The target is an NADPH-dependent FMN reductase-like domain-containing protein from Pseudomonadota: MNNTVAIFSSARANGNTEKLLNSFALNTDIDIIDLSDYSFSEYDYEYKNQDDDFMPLIEKMLSYEKIIFASPVYWYAVTPTMKKFLDRISDLLELPHLLDSGRRLRGKTAYVVCSSASKKVPNSFICAFKDTFEYLGMFYGGFLHANCAEGYQVENYIDDLNGFRVLFK

The starting design is a 70-residue minibinder: SLQAKGESEDVLVNRLQLIEDLQEFLASLREFRKGLDIAIAAGDGDAKAEKALVVQMIKNTRAAIKVMRQ

Backbone model:
């Protein structure tokens, strides 16, 4: 079975990050979870949201050894839905009956797949993920970025795609 | 087509950043393996299986760096 899942979010169908992720996935055995297929709320300080889709989603993610976070870069940050998902991981760190689930994050390897209008991957975007992974006890395994100012052009990334795929063999 | 022969400067800069990140990751994996060796010597049976996974990740990461440097 696949040891890798991509947690994917985009504001629109057939966006550049989706195209990049699918180019990568074509020759890679990974599962893809589209966050838009799930209905879950933002973080709730009173935890009145425990019956939404977050727990089924997170339990599925926790069954994998490698996690790819795939998001376009919006103002140096992830999509609102991806941010909402990351914020809800706090439930696993704070609720006594979920602490064992939170500890299952430790030792996993996390990766970033993103697209932007910038030539270089934005440092602040990557560093936010690196700090998040470190806090959760996950390894940071690297990133794949495409400059999509003129749209995604797969021919510019063939070597990068091939190199990135080796990480998942 | 002709563009594929000469990778743009921005693609190369991102690749070099990724290689640096992978070298840091490799160092972290090797440190983690040292800890697993200690745990195995102390009789931790789960550490053996975890070490096998880490060894495979080290192999794959070294191979990825080699591919990206060509």
């Amino acid at each position: 079975m696949n040891n890798t899942v991509a947690i994917f979010s985009s504001a629109r169908a057939n966006g550049n990050t989706e195209k990049l992720l699918n180019s990568f996935a074509l020759n890679t055995d990974i599962d893809i979870i589209d966050l838009s297929d799930y209905s879950f709320s933002e973080y709730d300080y009173e935890y009145k949201n425990q019956d939404d889709d977050f727990m089924p989603l997170i339990e599925k993610m926790l069954s994998y050894e490698k996690i790819i976070f795939a998001s376009p870069v919006y103002w140096y940050a992830v999509t609102p839905t991806m941010k909402k998902f990351l914020d809800r991981i706090s439930d696993l760190l704070e609720l006594p009956h979920l602490l064992d689930s939170g500890r299952r994050l430790r030792g996993k390897t996390a990766y970033v797949v993103c697209s932007s209008a910038s030539k270089k991957v934005p440092n602040s975007f990557i560093c936010a993920f690196k700090d998040t992974f470190e806090y959760l006890g996950m390894f940071y395994g690297g990133f794949l970025h495409a400059n999509c100012a003129e749209g995604y052009q797969v021919e510019n990334y063939i070597d990068d795609l091939n190199g990135f795929r080796v990480l998942f063999k | 087509s002709l563009q594929a022969k000469g990778e743009s400067e921005d693609v190369l800069v991102n690749r070099l950043q990724l290689i640096e990140d992978l070298q840091e990751f490799l160092a972290s994996l090797r440190e983690f393996r040292k800890g697993l060796d200690i745990a195995i010597a102390a009789g931790d049976g789960d550490a053996k299986a975890e070490k096998a996974l880490v060894v495979q990740m080290i192999k794959n990461t070294r191979a990825a760096i080699k591919v990206m440097r060509q």

The site runs along the target's Phe139 to Asn147 segment, flanked by the Lys119 to Val121 loop and a helix bearing Asp159, Asp160, Gly163 and Leu167. The binder lays helix 1 along this surface, while the end of helix 2 meets the target's helix. Everything said here about binding, structures and outcomes alike, is computed rather than measured. Each variant is made from, and compared with, the best design so far, called the incumbent.

## Variant 1: D10W

With D10W, the modelled interface deteriorates sharply. The binder's Asp10 rests against target Lys119 and hydrogen-bonds to Asn147. Tryptophan removes a negative charge beside a lysine and adds considerable bulk. Either could matter, but the variant cannot be placed reliably enough to tell.

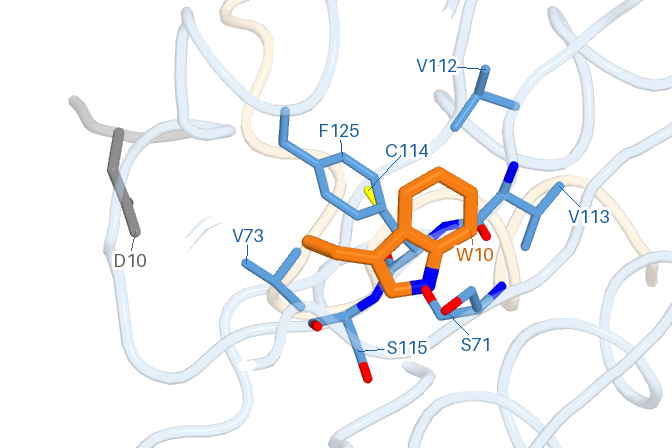
D10W overlaid on the incumbent's pose near target Ser71, Val73, Cys114 and Phe125, with the old side chain gray, the new one orange and target residues blue. The close-ups each come from a single predicted structure, whose polar contacts are dashed; the text follows the consensus of the predictions, so the two can differ.

## Variant 2: F25M

F25M makes the modelled interface deteriorate. The binder's Phe25 lies against target Thr109, Phe139, Tyr140 and Gly141. A flexible methionine may cover this patch less well than a flat ring, although its own contacts are uncertain.

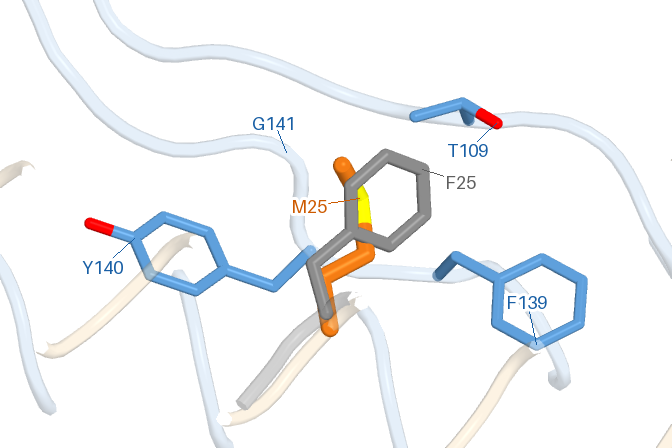
F25M beside target Thr109, Phe139, Tyr140 and Gly141.

## Variant 3: V13M+Q17D+L29F

Under V13M+Q17D+L29F, the modelled interface deteriorates badly. In the incumbent, binder Val13, Gln17 and Leu29 touch target Lys120, Phe143 and Phe139, respectively. Two of these side chains grow, and the other becomes a charge beside an aromatic ring. No dependable pose emerges, and the three effects cannot be separated.

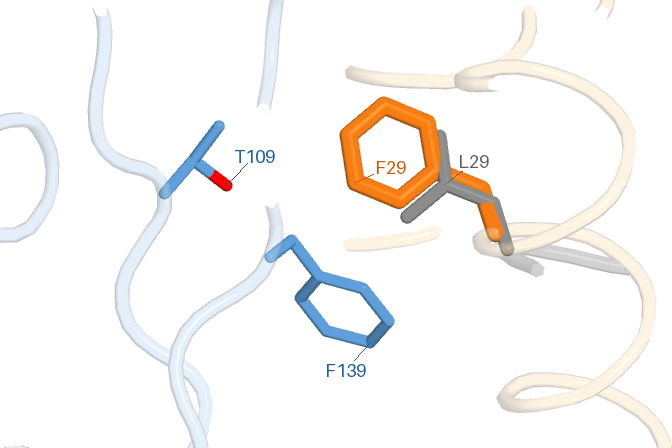
L29F overlaid on the incumbent's pose, with target Thr109 and Phe139.

## Variant 4: E24D

E24D leaves the modelled interface essentially unchanged, so the starting design stays. The binder's Glu24 forms a salt bridge with target Lys130, whereas the shorter aspartate makes no lasting contact. That bridge apparently contributes little.

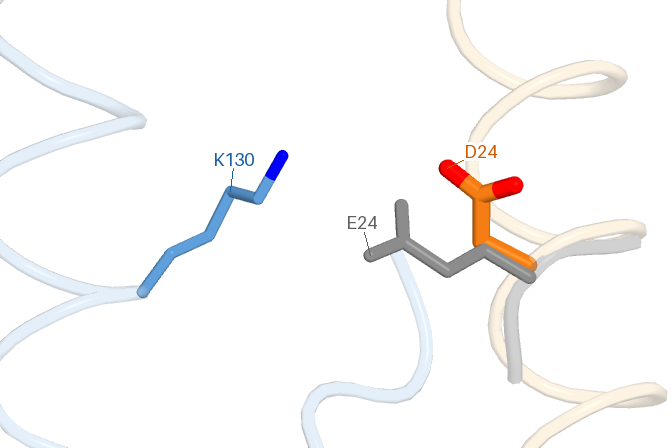
E24D beside target Lys130.

## Variant 5: S28I

S28I causes a large deterioration of the modelled interface. The binder's small Ser28 sits against target Phe139. Isoleucine might seem a natural partner for that ring, but its branched side chain may need more room than is available. The prediction is too uncertain to confirm crowding.

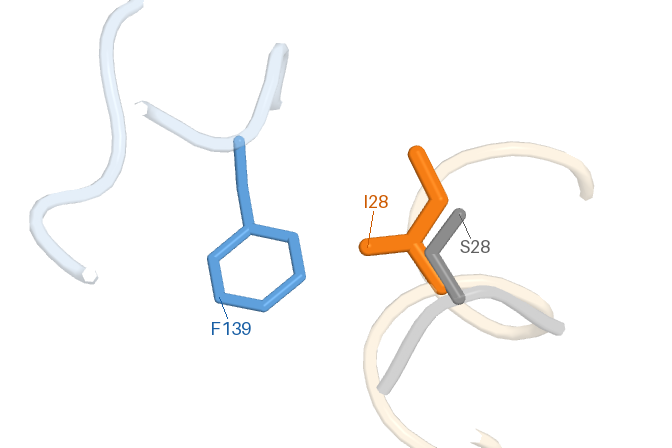
S28I overlaid on the incumbent's pose, with target Phe139.

## Variant 6: Q17M+L22S+M68I

With Q17M+L22S+M68I, the modelled interface deteriorates severely. Binder Gln17, Leu22 and Met68 originally meet target Phe143, Leu167 and Gly163, respectively, and the variant has no trustworthy placement. Giving up a leucine pair by introducing a small polar serine is a plausible cost, though the other changes may share the blame.

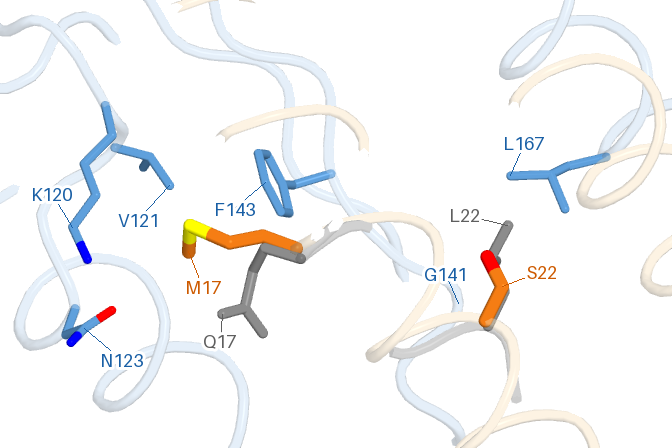
Q17M and L22S with target Lys120, Val121, Phe143 and Leu167.

## Variant 7: F25N+L53Q+M68L

F25N+L53Q+M68L improves the modelled interface, and all three changes are carried forward. Binder Asn25 trades the phenylalanine's packing for a hydrogen bond to the backbone of target Tyr140. Binder Gln53 reaches the backbone of target Gly107, where leucine had no stable contact, and Leu68 keeps the methionine's place against target Gly163.

Elsewhere, binder Met57 gains contact with target Phe139 as Ser28 loses it, and Glu24 loses its salt bridge. Amides suit exposed backbone because they both donate and accept hydrogen bonds. That may explain the gain, but no single change can be credited.

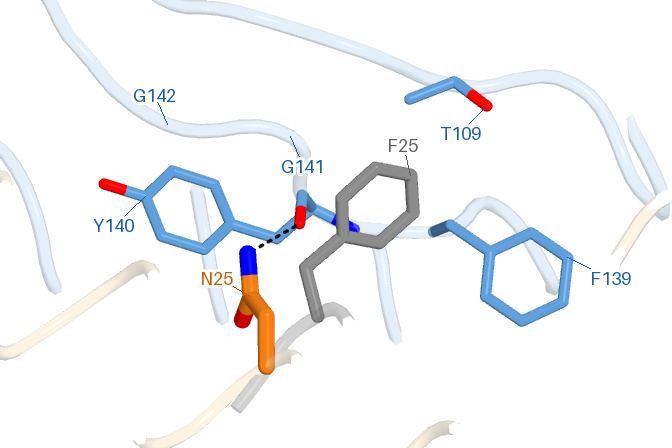
F25N with target Thr109 and Phe139 through Gly142.

## Variant 8: D21T+E24D+A64R

The modelled interface deteriorates steeply with D21T+E24D+A64R. The incumbent's Asp21 pairs with target Lys130 and hydrogen-bonds to Tyr140, while its Ala64 fits against target Val166 and Leu167. Since E24D was harmless earlier, suspicion falls on threonine at 21 or on a long, charged arginine in alanine's nonpolar niche. There is no reliable pose to decide between them.

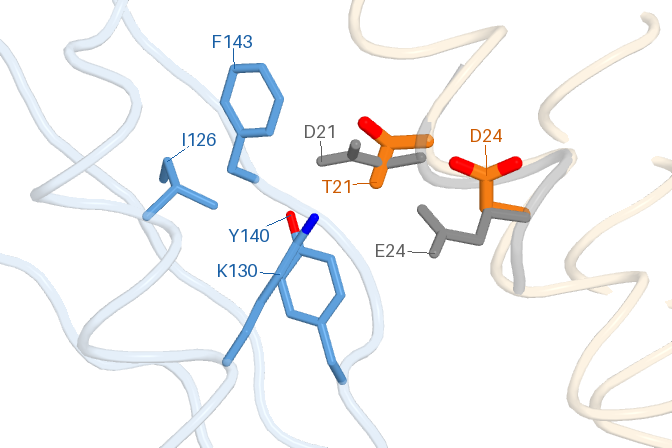
D21T and E24D overlaid on the incumbent's pose, with target Ile126, Lys130, Tyr140 and Phe143.

## Variant 9: R15F+N60V+V67R

After R15F+N60V+V67R, the modelled interface deteriorates greatly. Binder Arg15 had a salt bridge to target Asp160, and Asn60 a hydrogen bond to the backbone of target Lys169. Their nonpolar replacements can make neither and only graze the surface. Binder Arg67 touches target Asn162 and Val166, leaving the Gly163 that valine covered. The lost polar pairings probably contribute.

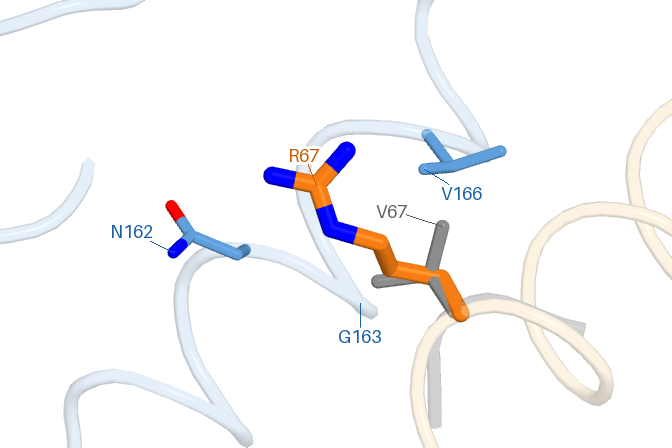
V67R with target Asn162, Gly163 and Val166.

## Variant 10: N14E

On its own, N14E makes the modelled interface deteriorate. Binder Asn14 hydrogen-bonds to target His145 and to the backbone of Lys119 and Val121. Glutamate adds contact with target Phe143 but drops the Lys119 bond. Being longer and unable to donate a hydrogen bond, it seems a poorer match for this loop.

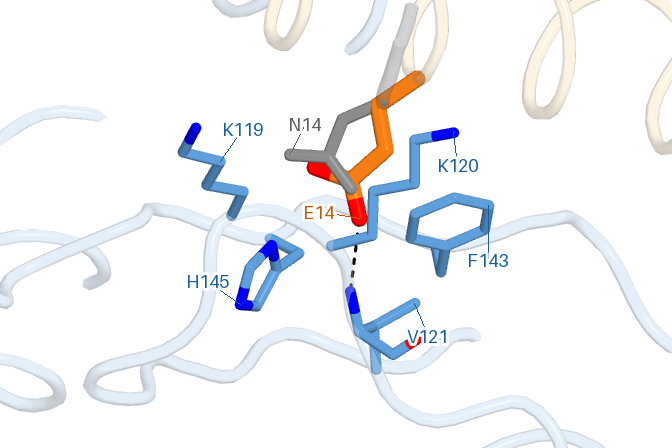
N14E among target Lys119, Lys120, Val121, Phe143 and His145.

## Variant 11: N14M+N25Y+F32E

N14M+N25Y+F32E brings a deterioration of the modelled interface. The binder adopts a different pose, in which none of the new residues holds on to the target. It has given up the hydrogen bonds of both asparagines and the aromatic contact between its Phe32 and target Phe139, any of which might help set its position.

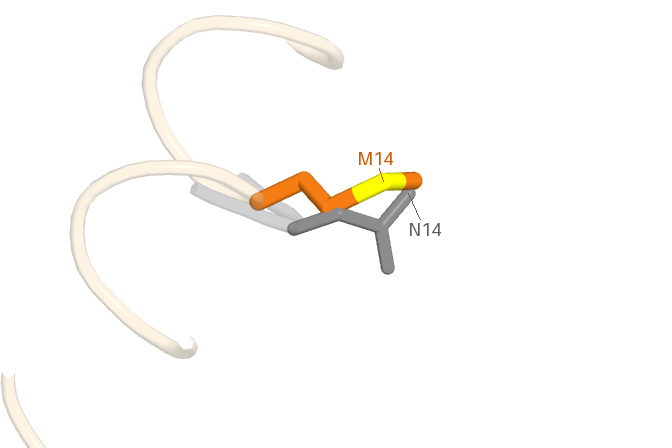
N14M, with the incumbent overlaid on the variant's pose.

## Variant 12: D21F+N25M+L36I

With D21F+N25M+L36I, the modelled interface deteriorates. Binder Asp21 and Asn25 both hydrogen-bonded to target Tyr140, which their nonpolar replacements cannot do, while Leu36 had no regular partner. The binder docks differently, with all three new side chains disengaged, so the contacts say little about each change individually.

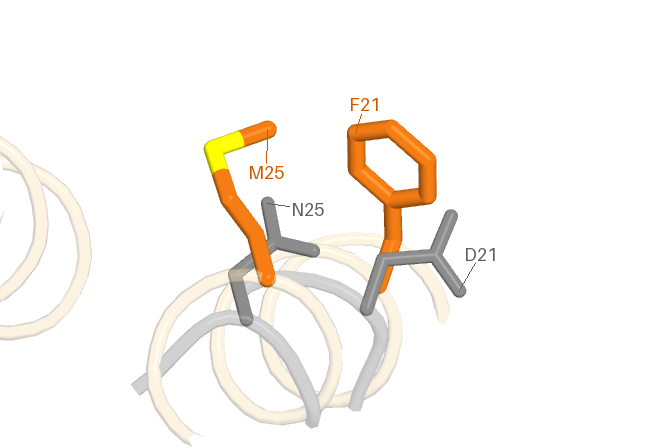
D21F and N25M, with the incumbent overlaid on the variant's pose.

## Variant 13: K5E+V11Q+V13E

K5E+V11Q+V13E makes the modelled interface deteriorate sharply. Binder Lys5 loses its salt bridge to target Asp159, and the unchanged Arg15 loses its bridge to Asp160. Binder Gln11 merely brushes target Asn156, and Glu13 keeps little of valine's contact with target Lys120. Extra negative charge near an acidic patch is a likely cause, though it is not tested alone.

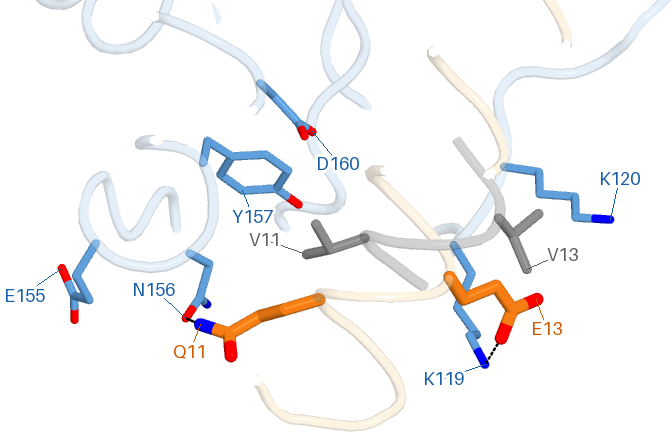
V13E and V11Q with target Lys119, Lys120, Asn156 and Asp160.

## Variant 14: D21F

D21F alone improves the modelled interface and joins the incumbent. The binder gives up aspartate's interactions with target Lys130 and Tyr140, and Phe21 instead settles against target Ile126 and Phe143. Covering these hydrophobic side chains appears to be worth more than the polar contacts.

Binder Asn14 also moves from the backbone of target Lys119 and Val121 to that of His145. In hindsight, the setback in variant 12 probably involves the accompanying changes or their combination with Phe21.

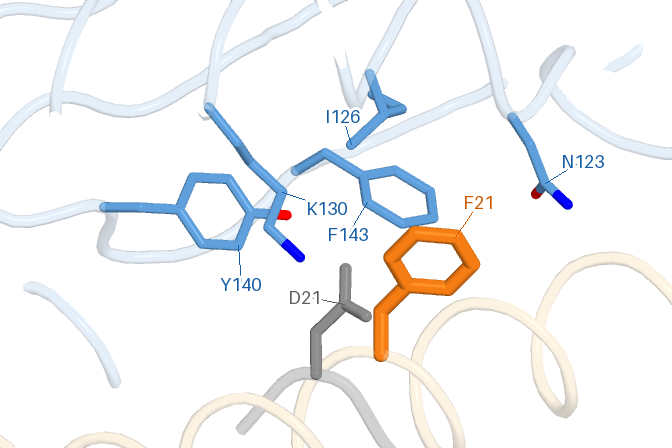
D21F with target Ile126, Lys130, Tyr140 and Phe143.

## Variant 15: Q56E+A63I+L68N

The modelled interface deteriorates heavily under Q56E+A63I+L68N. Binder Gln56 and Ala63 only skim the target in the incumbent, but Leu68 lies against target Asp160 and Gly163. In the variant the pose shifts, Glu56 and Ile63 find no steady partner, and Asn68 just grazes target Leu26. Losing leucine's packing may loosen this end of helix 2, although the other changes remain suspects.

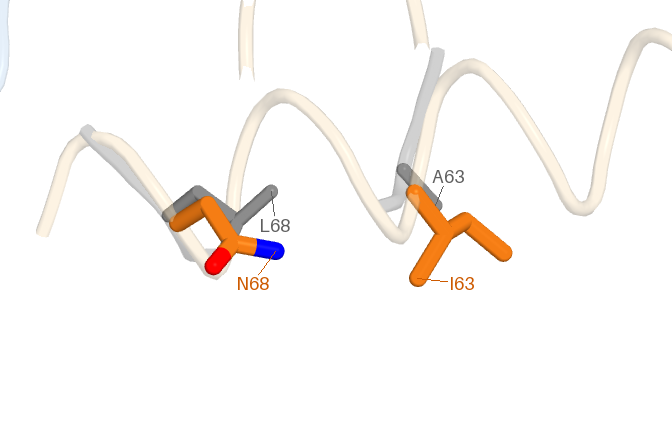
L68N and A63I, with the incumbent overlaid on the variant's pose.

## Variant 16: L18M

With L18M, the modelled interface improves, and the change is kept. In the incumbent, binder Leu18 makes only glancing contact with target Phe143 and Asp160. Met18 fits against target Asp160 and Phe164, suggesting that a longer, unbranched side chain reaches a surface that leucine misses.

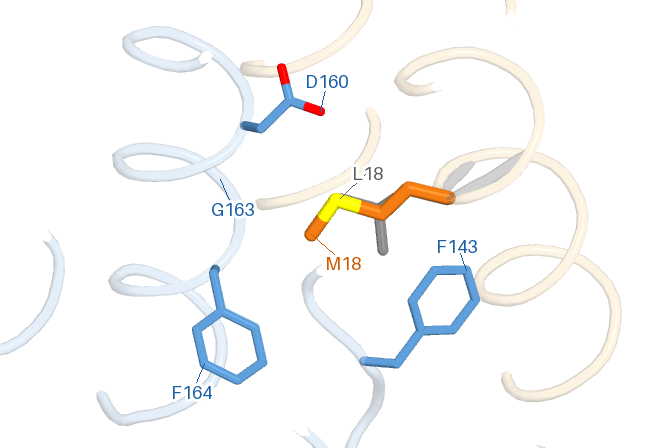
L18M with target Phe143, Asp160, Gly163 and Phe164.

## Variant 17: L22F+N25V+L68F

L22F+N25V+L68F leads the modelled interface to deteriorate. Both new rings reach target Phe164, while binder Met18 leaves it for target Phe143 and Leu144. Binder Val25 touches target Gly141 but cannot keep the hydrogen bond to Tyr140, and binder Gln53 loses one to target Thr109. The added bulk may displace useful packing without repaying the lost hydrogen bonds.

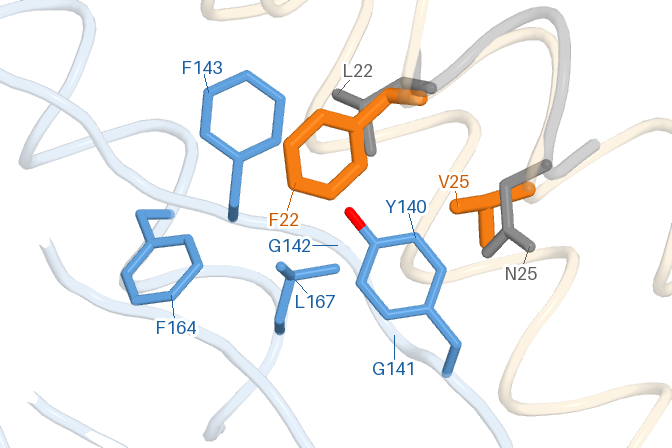
L22F and N25V with target Tyr140, Gly141, Gly142, Phe164 and Leu167.

## Variant 18: V11L+E50F+L68Q

For V11L+E50F+L68Q, the deterioration of the modelled interface is large. The incumbent's Val11 touches target Asn156, its Glu50 touches Phe139, and its Leu68 covers Asp160 and Gly163. All these contacts disappear as the pose shifts, along with the salt bridge from binder Lys5. As in variant 15, a polar residue at 68 accompanies a displaced binder, which is suggestive but does not isolate the cause.

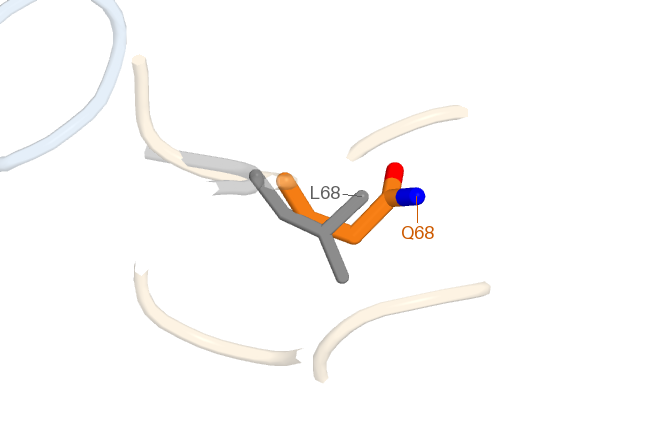
L68Q, with the incumbent overlaid on the variant's pose.

## Variant 19: N14T+E50I+V67R

With N14T+E50I+V67R, the modelled interface deteriorates drastically. The incumbent's Asn14 hydrogen-bonds to target His145 and Asp160, its Glu50 meets Phe139, and its Val67 sits on Asn162 and Gly163. Threonine may be too short to keep those bonds and arginine too large for valine's place, but the variant yields no credible pose in which to check.

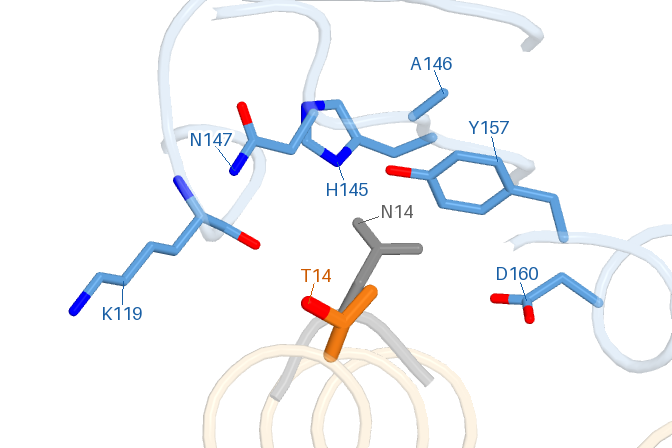
N14T overlaid on the incumbent's pose, with target His145, Asn147, Tyr157 and Asp160.

## The best design and what the target wants

The best design carries L18M+D21F+F25N+L53Q+M68L: SLQAKGESEDVLVNRLQMIEFLQENLASLREFRKGLDIAIAAGDGDAKAEKAQVVQMIKNTRAAIKVLRQ

Its modelled interface is greatly improved over the start and is predicted with confidence.

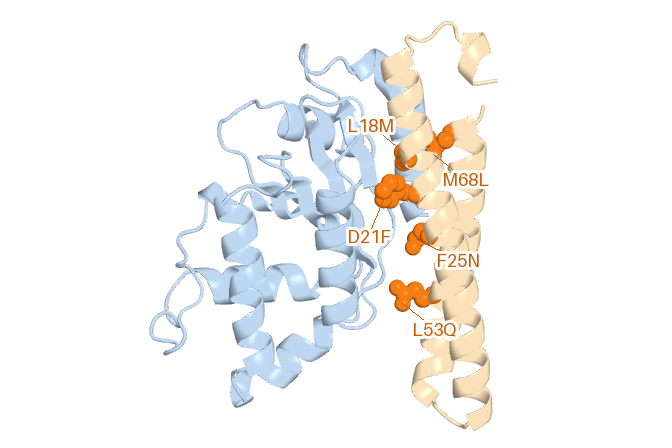
The final complex, with the target pale blue, the binder pale orange and side chains that differ from the start as orange spheres.

The predictions favor a hydrophobic centre on helix 1, with an aromatic ring at binder position 21 against target Ile126 and Phe143, and a flexible methionine at 18 reaching target Phe164. These choices have the clearest support, since each helps as a single change. Beside them, binder Leu22 covers target Leu167.

Around that centre, the predictions favor amides that can bond to the target's backbone: binder Asn14 to His145, Asn25 to Tyr140, Gln53 to Gly107, and Asn60 to Leu167 and Lys169. They also favor aliphatic residues at binder positions 64, 67 and 68 around target Gly163, nonpolar Phe32 and Met57 against target Phe139, and positive charges at 5 and 15 facing target Asp159 and Asp160. Most of this rests on contacts and grouped changes, so it is less certain.

The single changes to avoid, in the backgrounds tested, are tryptophan at binder position 10, glutamate at 14, methionine at 25 and isoleucine at 28. Grouped changes also warn against arginine at 64 or 67, polar residues at 68 and extra acids near the binder's N terminus. Salt bridges to target Lys130 appear dispensable, and position 21 is predicted to do more by covering the neighbouring hydrophobic surface.